# A helical minibinder against an ABM domain protein

The starting design is a 73-residue minibinder that rests its first and third helices against its target, an ABM domain-containing protein from Actinomycetota.

Target sequence: MSVIMTMSVQGDPAKMEQIAGENPDRIRSIAERAKSHGLIAHRFYGSDDGQIMVVDEWPDPGSFQQFFEEATPEIQPIMQEVGASSEPQITFWRKLETHDDVGWES

Starting design: SLLERAVERLRRFLRRYFGPEEGEAYFQEYLRLAAEHAAARAARGPSSPEDAERDDIAHLLEYAYKVPFIEGQ

Co-folded model of the target and the binder:
Amino acid sequence: MSVIMTMSVQGDPAKMEQIAGENPDRIRSIAERAKSHGLIAHRFYGSDDGQIMVVDEWPDPGSFQQFFEEATPEIQPIMQEVGASSEPQITFWRKLETHDDVGWES
Amino acid sequence: SLLERAVERLRRFLRRYFGPEEGEAYFQEYLRLAAEHAAARAARGPSSPEDAERDDIAHLLEYAYKVPFIEGQ
Repeated sequence: MSVIMTMSVQGDPAKMEQIAGENPDRIRSIAERAKSHGLIAHRFYGSDDGQIMVVDEWPDPGSFQQFFEEATPEIQPIMQEVGASSEPQITFWRKLETHDDVGWES
Repeated sequence: SLLERAVERLRRFLRRYFGPEEGEAYFQEYLRLAAEHAAARAARGPSSPEDAERDDIAHLLEYAYKVPFIEGQ
């Protein structure tokens, strides 16, 4: 059963978009490496109060761990550039069987 | 278990990154923090073994995130 992973940091969403716009290959190459470890879905979100959130779908938490340990040296500088200087909050979410799913074509 | 594998991978990662002696010291710190995290969760009420495992792995990864930051001081 796949899981959703959310990872949140305090940071500037506009700065995240700027970094991605200035060097899209930097961000895209990290996503491609995640795909090689089994990443199913990946999106960034920002809030008006200065939070950045990643929403990922992974086959299991271990797959994310293997990717994350390899990629942390590349990810952490990006987080510093958006103004994050401390631990992210990471949460894994199990899918609830509510029978009301909408969206996300396979 | 998924948690046992995650803990083994973290230990190897820390030892590779910092060397055997210092990496082991960081791993012992993680173990202490992990025990405190699990105790705090238990104090809030019961959770399923699967939910607790996912939460423990998430906590492990938050610790692992700091590793390059420690080096990049």

Binder helix 1 meets the target helix bearing Gln65 and Glu69. Helix 3 lies between that helix and the target strand bearing Ile90 and Phe92. All structures and outcomes here are computed predictions, untested by experiment. Each variant is made from, and compared with, the best design so far, called the template.

## The helix 1 salt bridge and the face of helix 3

Changing arginine 9 to lysine is computed to be unfavorable. Arg9 lies against target Gln65 and Gln66 and forms a salt bridge with Glu69. Lysine keeps the charge, yet the binder cannot be placed reliably, so arginine's reach or broader hydrogen bonding may matter.

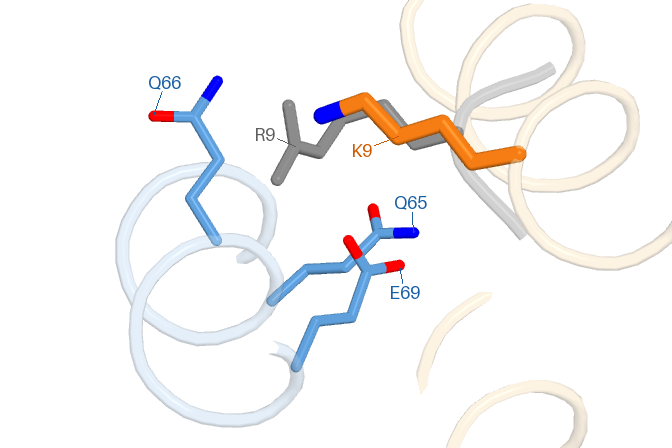
Arginine 9 (gray) to lysine (orange), with target Gln65, Gln66 and Glu69 (blue). These views use one predicted model apiece and draw its polar contacts as dashes; the text follows the consensus of the predictions, so the two can differ.

A variant combining leucine 2 to phenylalanine, leucine 61 to lysine and glutamate 62 to asparagine ranks lower. In the template, Leu2 has no lasting contact, Leu61 nestles among target Phe64, Gln65 and Phe92, and Glu62 hydrogen-bonds to the target's Ile90 backbone. The new pose is uncertain, but burying a charge at 61 is a plausible cost.

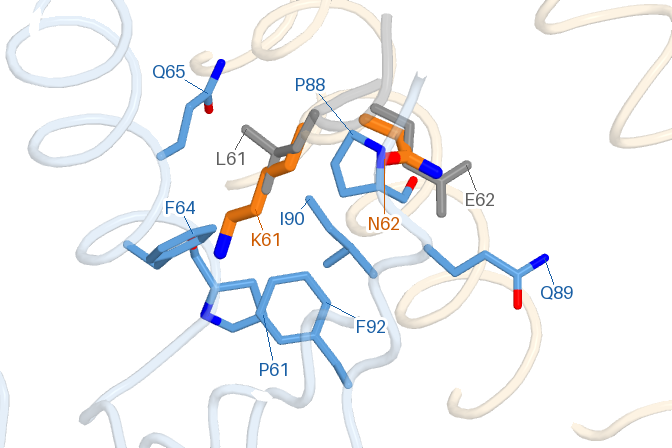
Leucine 61 to lysine and glutamate 62 to asparagine, overlaid on the template pose near target Phe64, Ile90 and Phe92.

With leucine 61 to tyrosine, alanine 64 to histidine and tyrosine 65 to glutamine, predicted binding is reduced. Ala64 has no steady partner, but Tyr65 touches target Phe68, Met79 and Pro88. Losing that ring or crowding position 61 could explain why no dependable pose emerges.

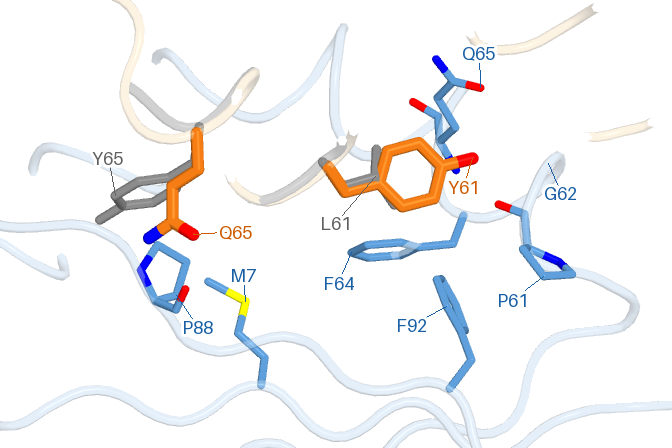
Tyrosine 65 to glutamine and leucine 61 to tyrosine, overlaid on the template pose near target Phe64, Pro88 and Phe92.

Leucine 60 to serine, glutamate 62 to threonine and alanine 64 to serine together rank lower. Leu60 only grazes target Gln65, while Glu62 lies along target Gln89 and Ile90. The variant's placement is unclear, but all three replacements favor helices less and may loosen helix 3.

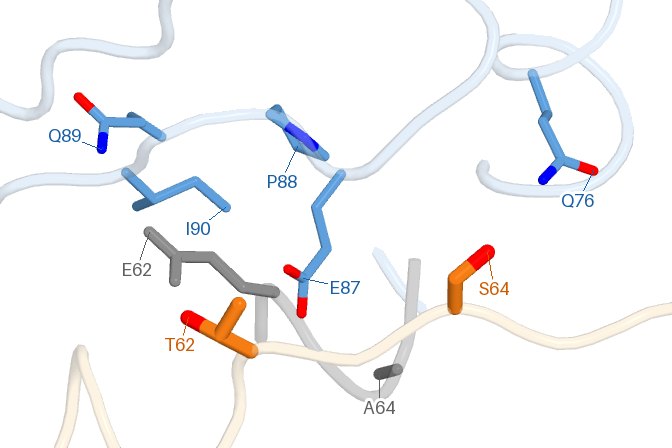
Glutamate 62 to threonine and alanine 64 to serine, overlaid on the template pose near target Gln76, Gln89 and Ile90.

The variant with arginine 9 to leucine, alanine 58 to tryptophan and tyrosine 65 to methionine is predicted to bind worse. It removes the salt-bridging charge and an aromatic ring, and adds bulk where Ala58 fits against target Ile90 and Phe92. No reliable pose shows which matters most.

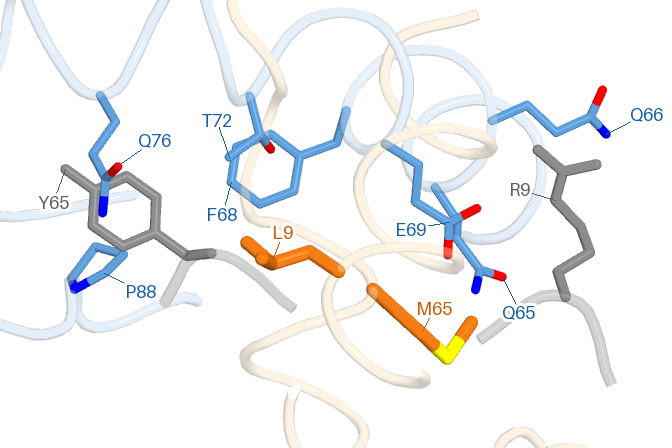
Tyrosine 65 to methionine and arginine 9 to leucine, overlaid on the template pose near target Phe68, Glu69 and Pro88.

## The surface around target Phe68 and Met79

Mutating tyrosine 65 to tryptophan greatly improves predicted binding. Trp65 retains target Phe68, Met79 and Pro88, adds Met7, Val9 and Ser86, and hydrogen-bonds to the Ser85 backbone. The larger ring probably fills this hydrophobic pocket more completely. This variant becomes the template.

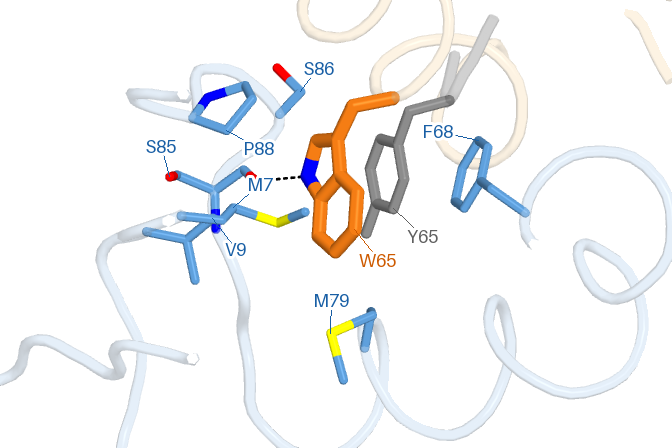
Tyrosine 65 to tryptophan, with target Met7, Val9, Phe68, Met79, Ser85 and Pro88.

Proline 68 to valine is computed to be favorable and is carried forward. The backbone hydrogen bond to target Gln76 persists, although proline's packing on Thr72 and Gln76 goes. Binder Phe13 and Ala64 now reach target Phe68, while binder Phe69 leaves the target's 84–86 loop. Removing proline may let helix 3 settle differently.

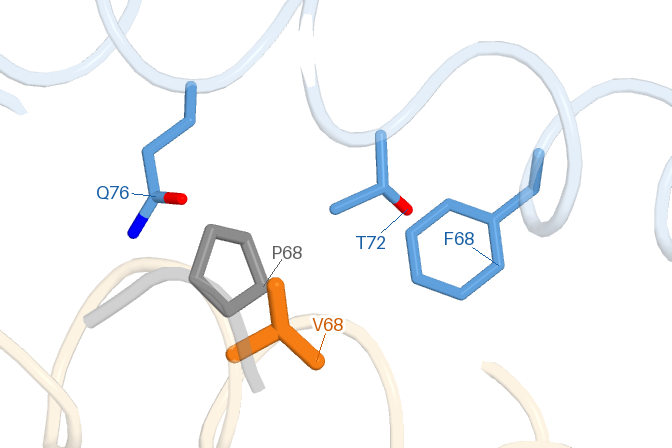
Proline 68 to valine, with target Phe68, Thr72 and Gln76.

Phenylalanine 69 to histidine ranks lower. Histidine keeps target Ile75, Gln76 and Met79 and gains a backbone hydrogen bond to Gln80, but loses Phe68 and Thr72. This largely nonpolar patch seems to prefer the larger, more hydrophobic ring.

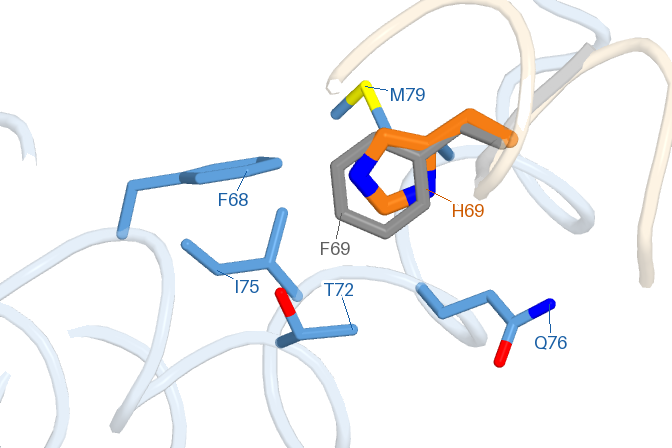
Phenylalanine 69 to histidine, with target Phe68, Thr72, Ile75, Gln76 and Met79.

## The target strand

After arginine 54 to leucine, predicted binding is essentially unchanged, and the template stays. Leucine keeps target Phe92, adds Pro61 and removes a like charge beside target Arg94, which pairs with binder Asp51. These contacts do not explain the lack of gain.

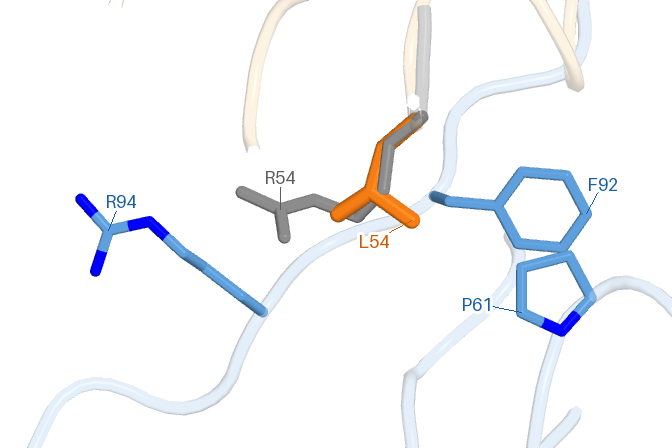
Arginine 54 to leucine, with target Pro61, Phe92 and Arg94.

Glutamate 62 to serine ranks about level and is not kept. Serine preserves the hydrogen bond to the target's Ile90 backbone. Lost packing along target Pro88 to Ile90 may offset relief from repulsion by Glu87.

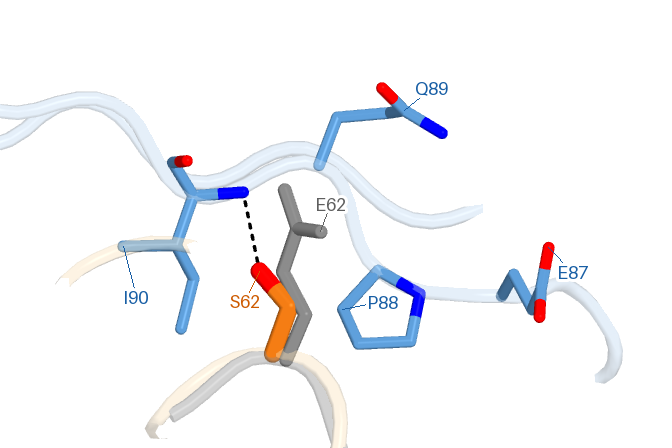
Glutamate 62 to serine, with target Glu87 through Ile90.

## Along the target helix

Together, alanine 6 to leucine, phenylalanine 13 to tyrosine and alanine 64 to isoleucine rank far lower. Leu6 adds target Gly62, Tyr13 trades target Phe68 for a hydrogen bond to Thr72, and Ile64 still touches Phe68. Binder Ile70 loses target Ser85 and Ser86. Added bulk may shift the helices, though no single mutation can be blamed.

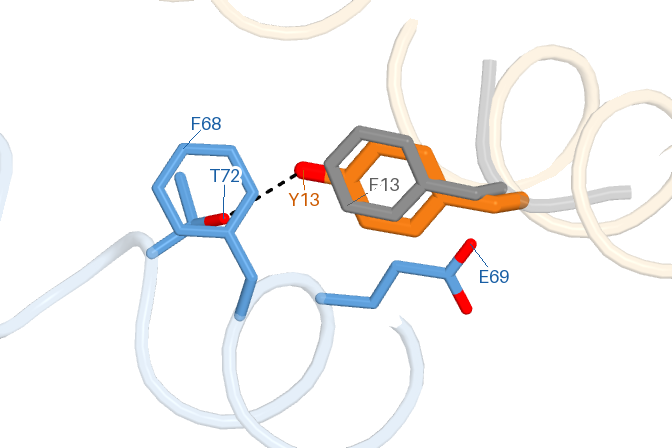
Phenylalanine 13 to tyrosine, with target Phe68, Glu69 and Thr72.

Leucine 60 to threonine is computed to be strongly unfavorable. Only a glancing contact with target Gln65 disappears, too little to explain this. Leucine may support the binder's own fold, which would also fit the earlier variant containing Ser60.

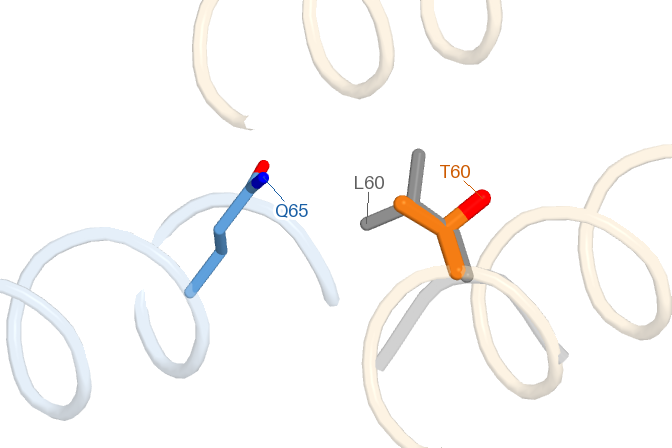
Leucine 60 to threonine, with target Gln65.

## Between the target helix and strand

Combining leucine 2 to glutamate, arginine 54 to leucine and glutamate 62 to arginine improves predicted binding, and all three enter the template. Arg62 keeps the Ile90 backbone bond without placing a negative charge near target Glu87. Leu54 again meets target Pro61 and Phe92, and binder Asp51 pairs with Arg94. Binder Arg9 and Arg16 gain hydrogen bonds to the target helix, although Glu2 sits near the like-charged target Asp60. Since Leu54 alone is neutral, the gain presumably involves the other mutations or the combination.

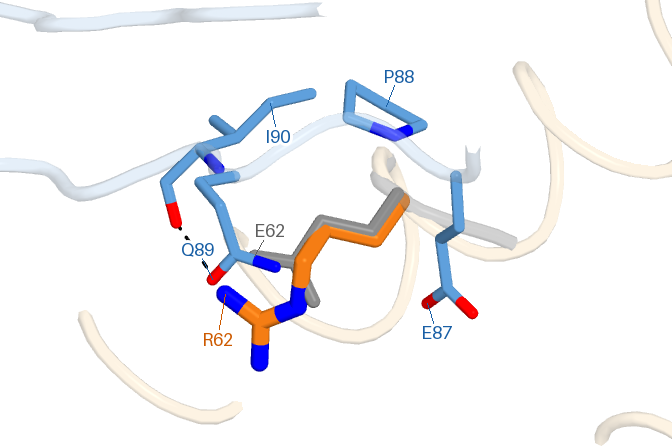
Glutamate 62 to arginine, with target Glu87 through Ile90.

A variant carrying alanine 6 to methionine, leucine 10 to phenylalanine and leucine 61 to arginine is predicted to bind worse. Met6 adds target Pro61 and Gly62, Phe10 remains peripheral, and Arg61 forms a salt bridge with target Glu69. However, binder Phe13 loses target Phe68, and Arg16 loses its hydrogen bond. The new bridge may not repay putting a charge among aromatic rings.

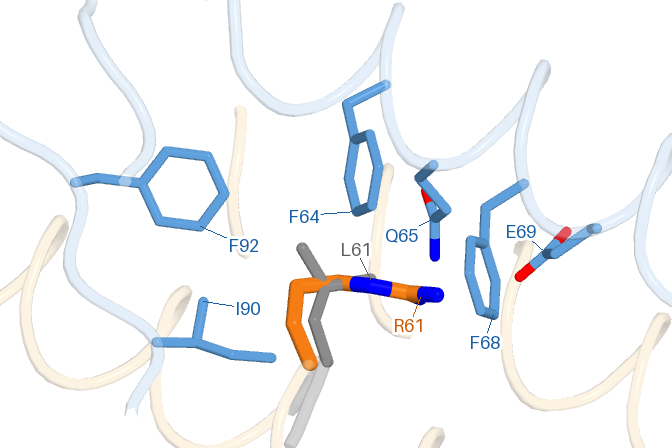
Leucine 61 to arginine, with target Phe64, Glu69, Ile90 and Phe92.

With leucine 61 to arginine, arginine 62 to glycine and valine 68 to isoleucine, predicted binding is sharply reduced. Arg61 again lies against target Phe64 and Phe92, Gly62 loses the bond to target Ile90, and Ile68, like valine, only skims target Thr72 and Gln76. A buried charge and a flexible glycine within the helix could both contribute.

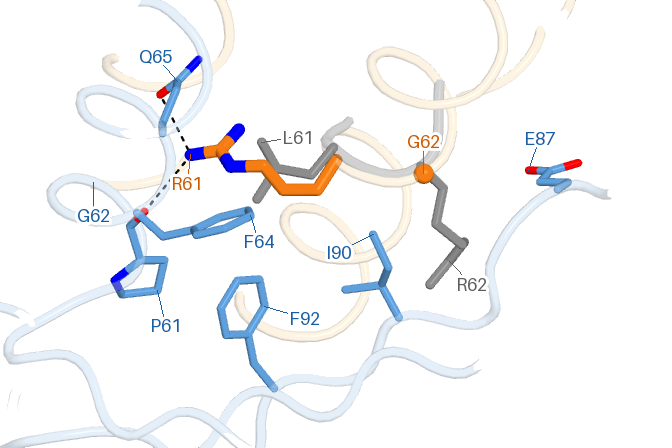
Leucine 61 to arginine and arginine 62 to glycine, with target Phe64, Ile90 and Phe92.

Arginine 62 to serine leaves predicted binding about the same, so the template stands. Serine also hydrogen-bonds to the target's Ile90 backbone, suggesting that a long side chain is dispensable here.

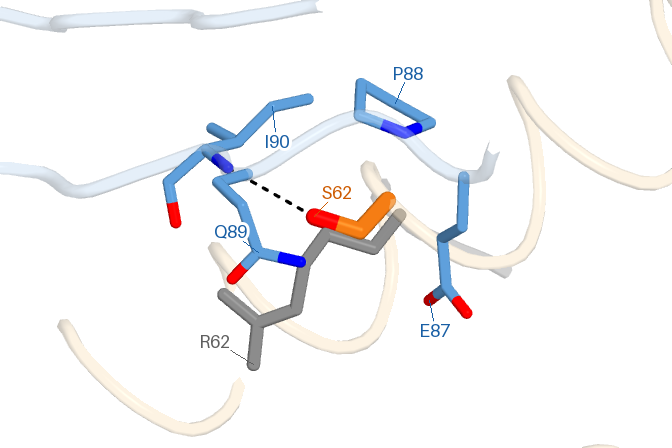
Arginine 62 to serine, with target Glu87 through Ile90.

## The whole interface

The best design carries Glu2, Leu54, Arg62, Trp65 and Val68, and ranks far higher than the start.

Final design: SELERAVERLRRFLRRYFGPEEGEAYFQEYLRLAAEHAAARAARGPSSPEDAELDDIAHLLRYAWKVVFIEGQ

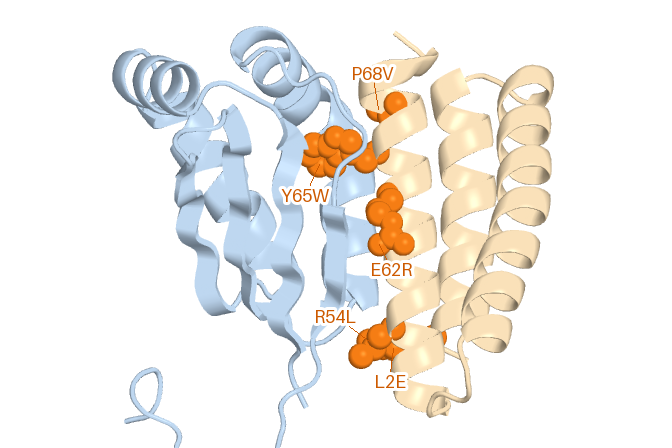
The final complex, with the target pale blue, the binder pale orange and mutated side chains as orange spheres.

The predictions favor a hydrophobic face on binder helix 3: tryptophan at 65 reaching target Met7 and Val9, phenylalanine at 69 beside target Ile75 and Met79, and leucine at 61 against target Phe64 and Phe92. Around it, they favor arginine at 9, leucine at 60, valine over proline at 68, and a side chain at 62, such as arginine or serine, that hydrogen-bonds to the target strand. They argue against polar replacements at 60 and 69 and, on the weaker evidence of combined mutations, against charge at 61, glycine at 62 and extra bulk at 6, 58 and 64.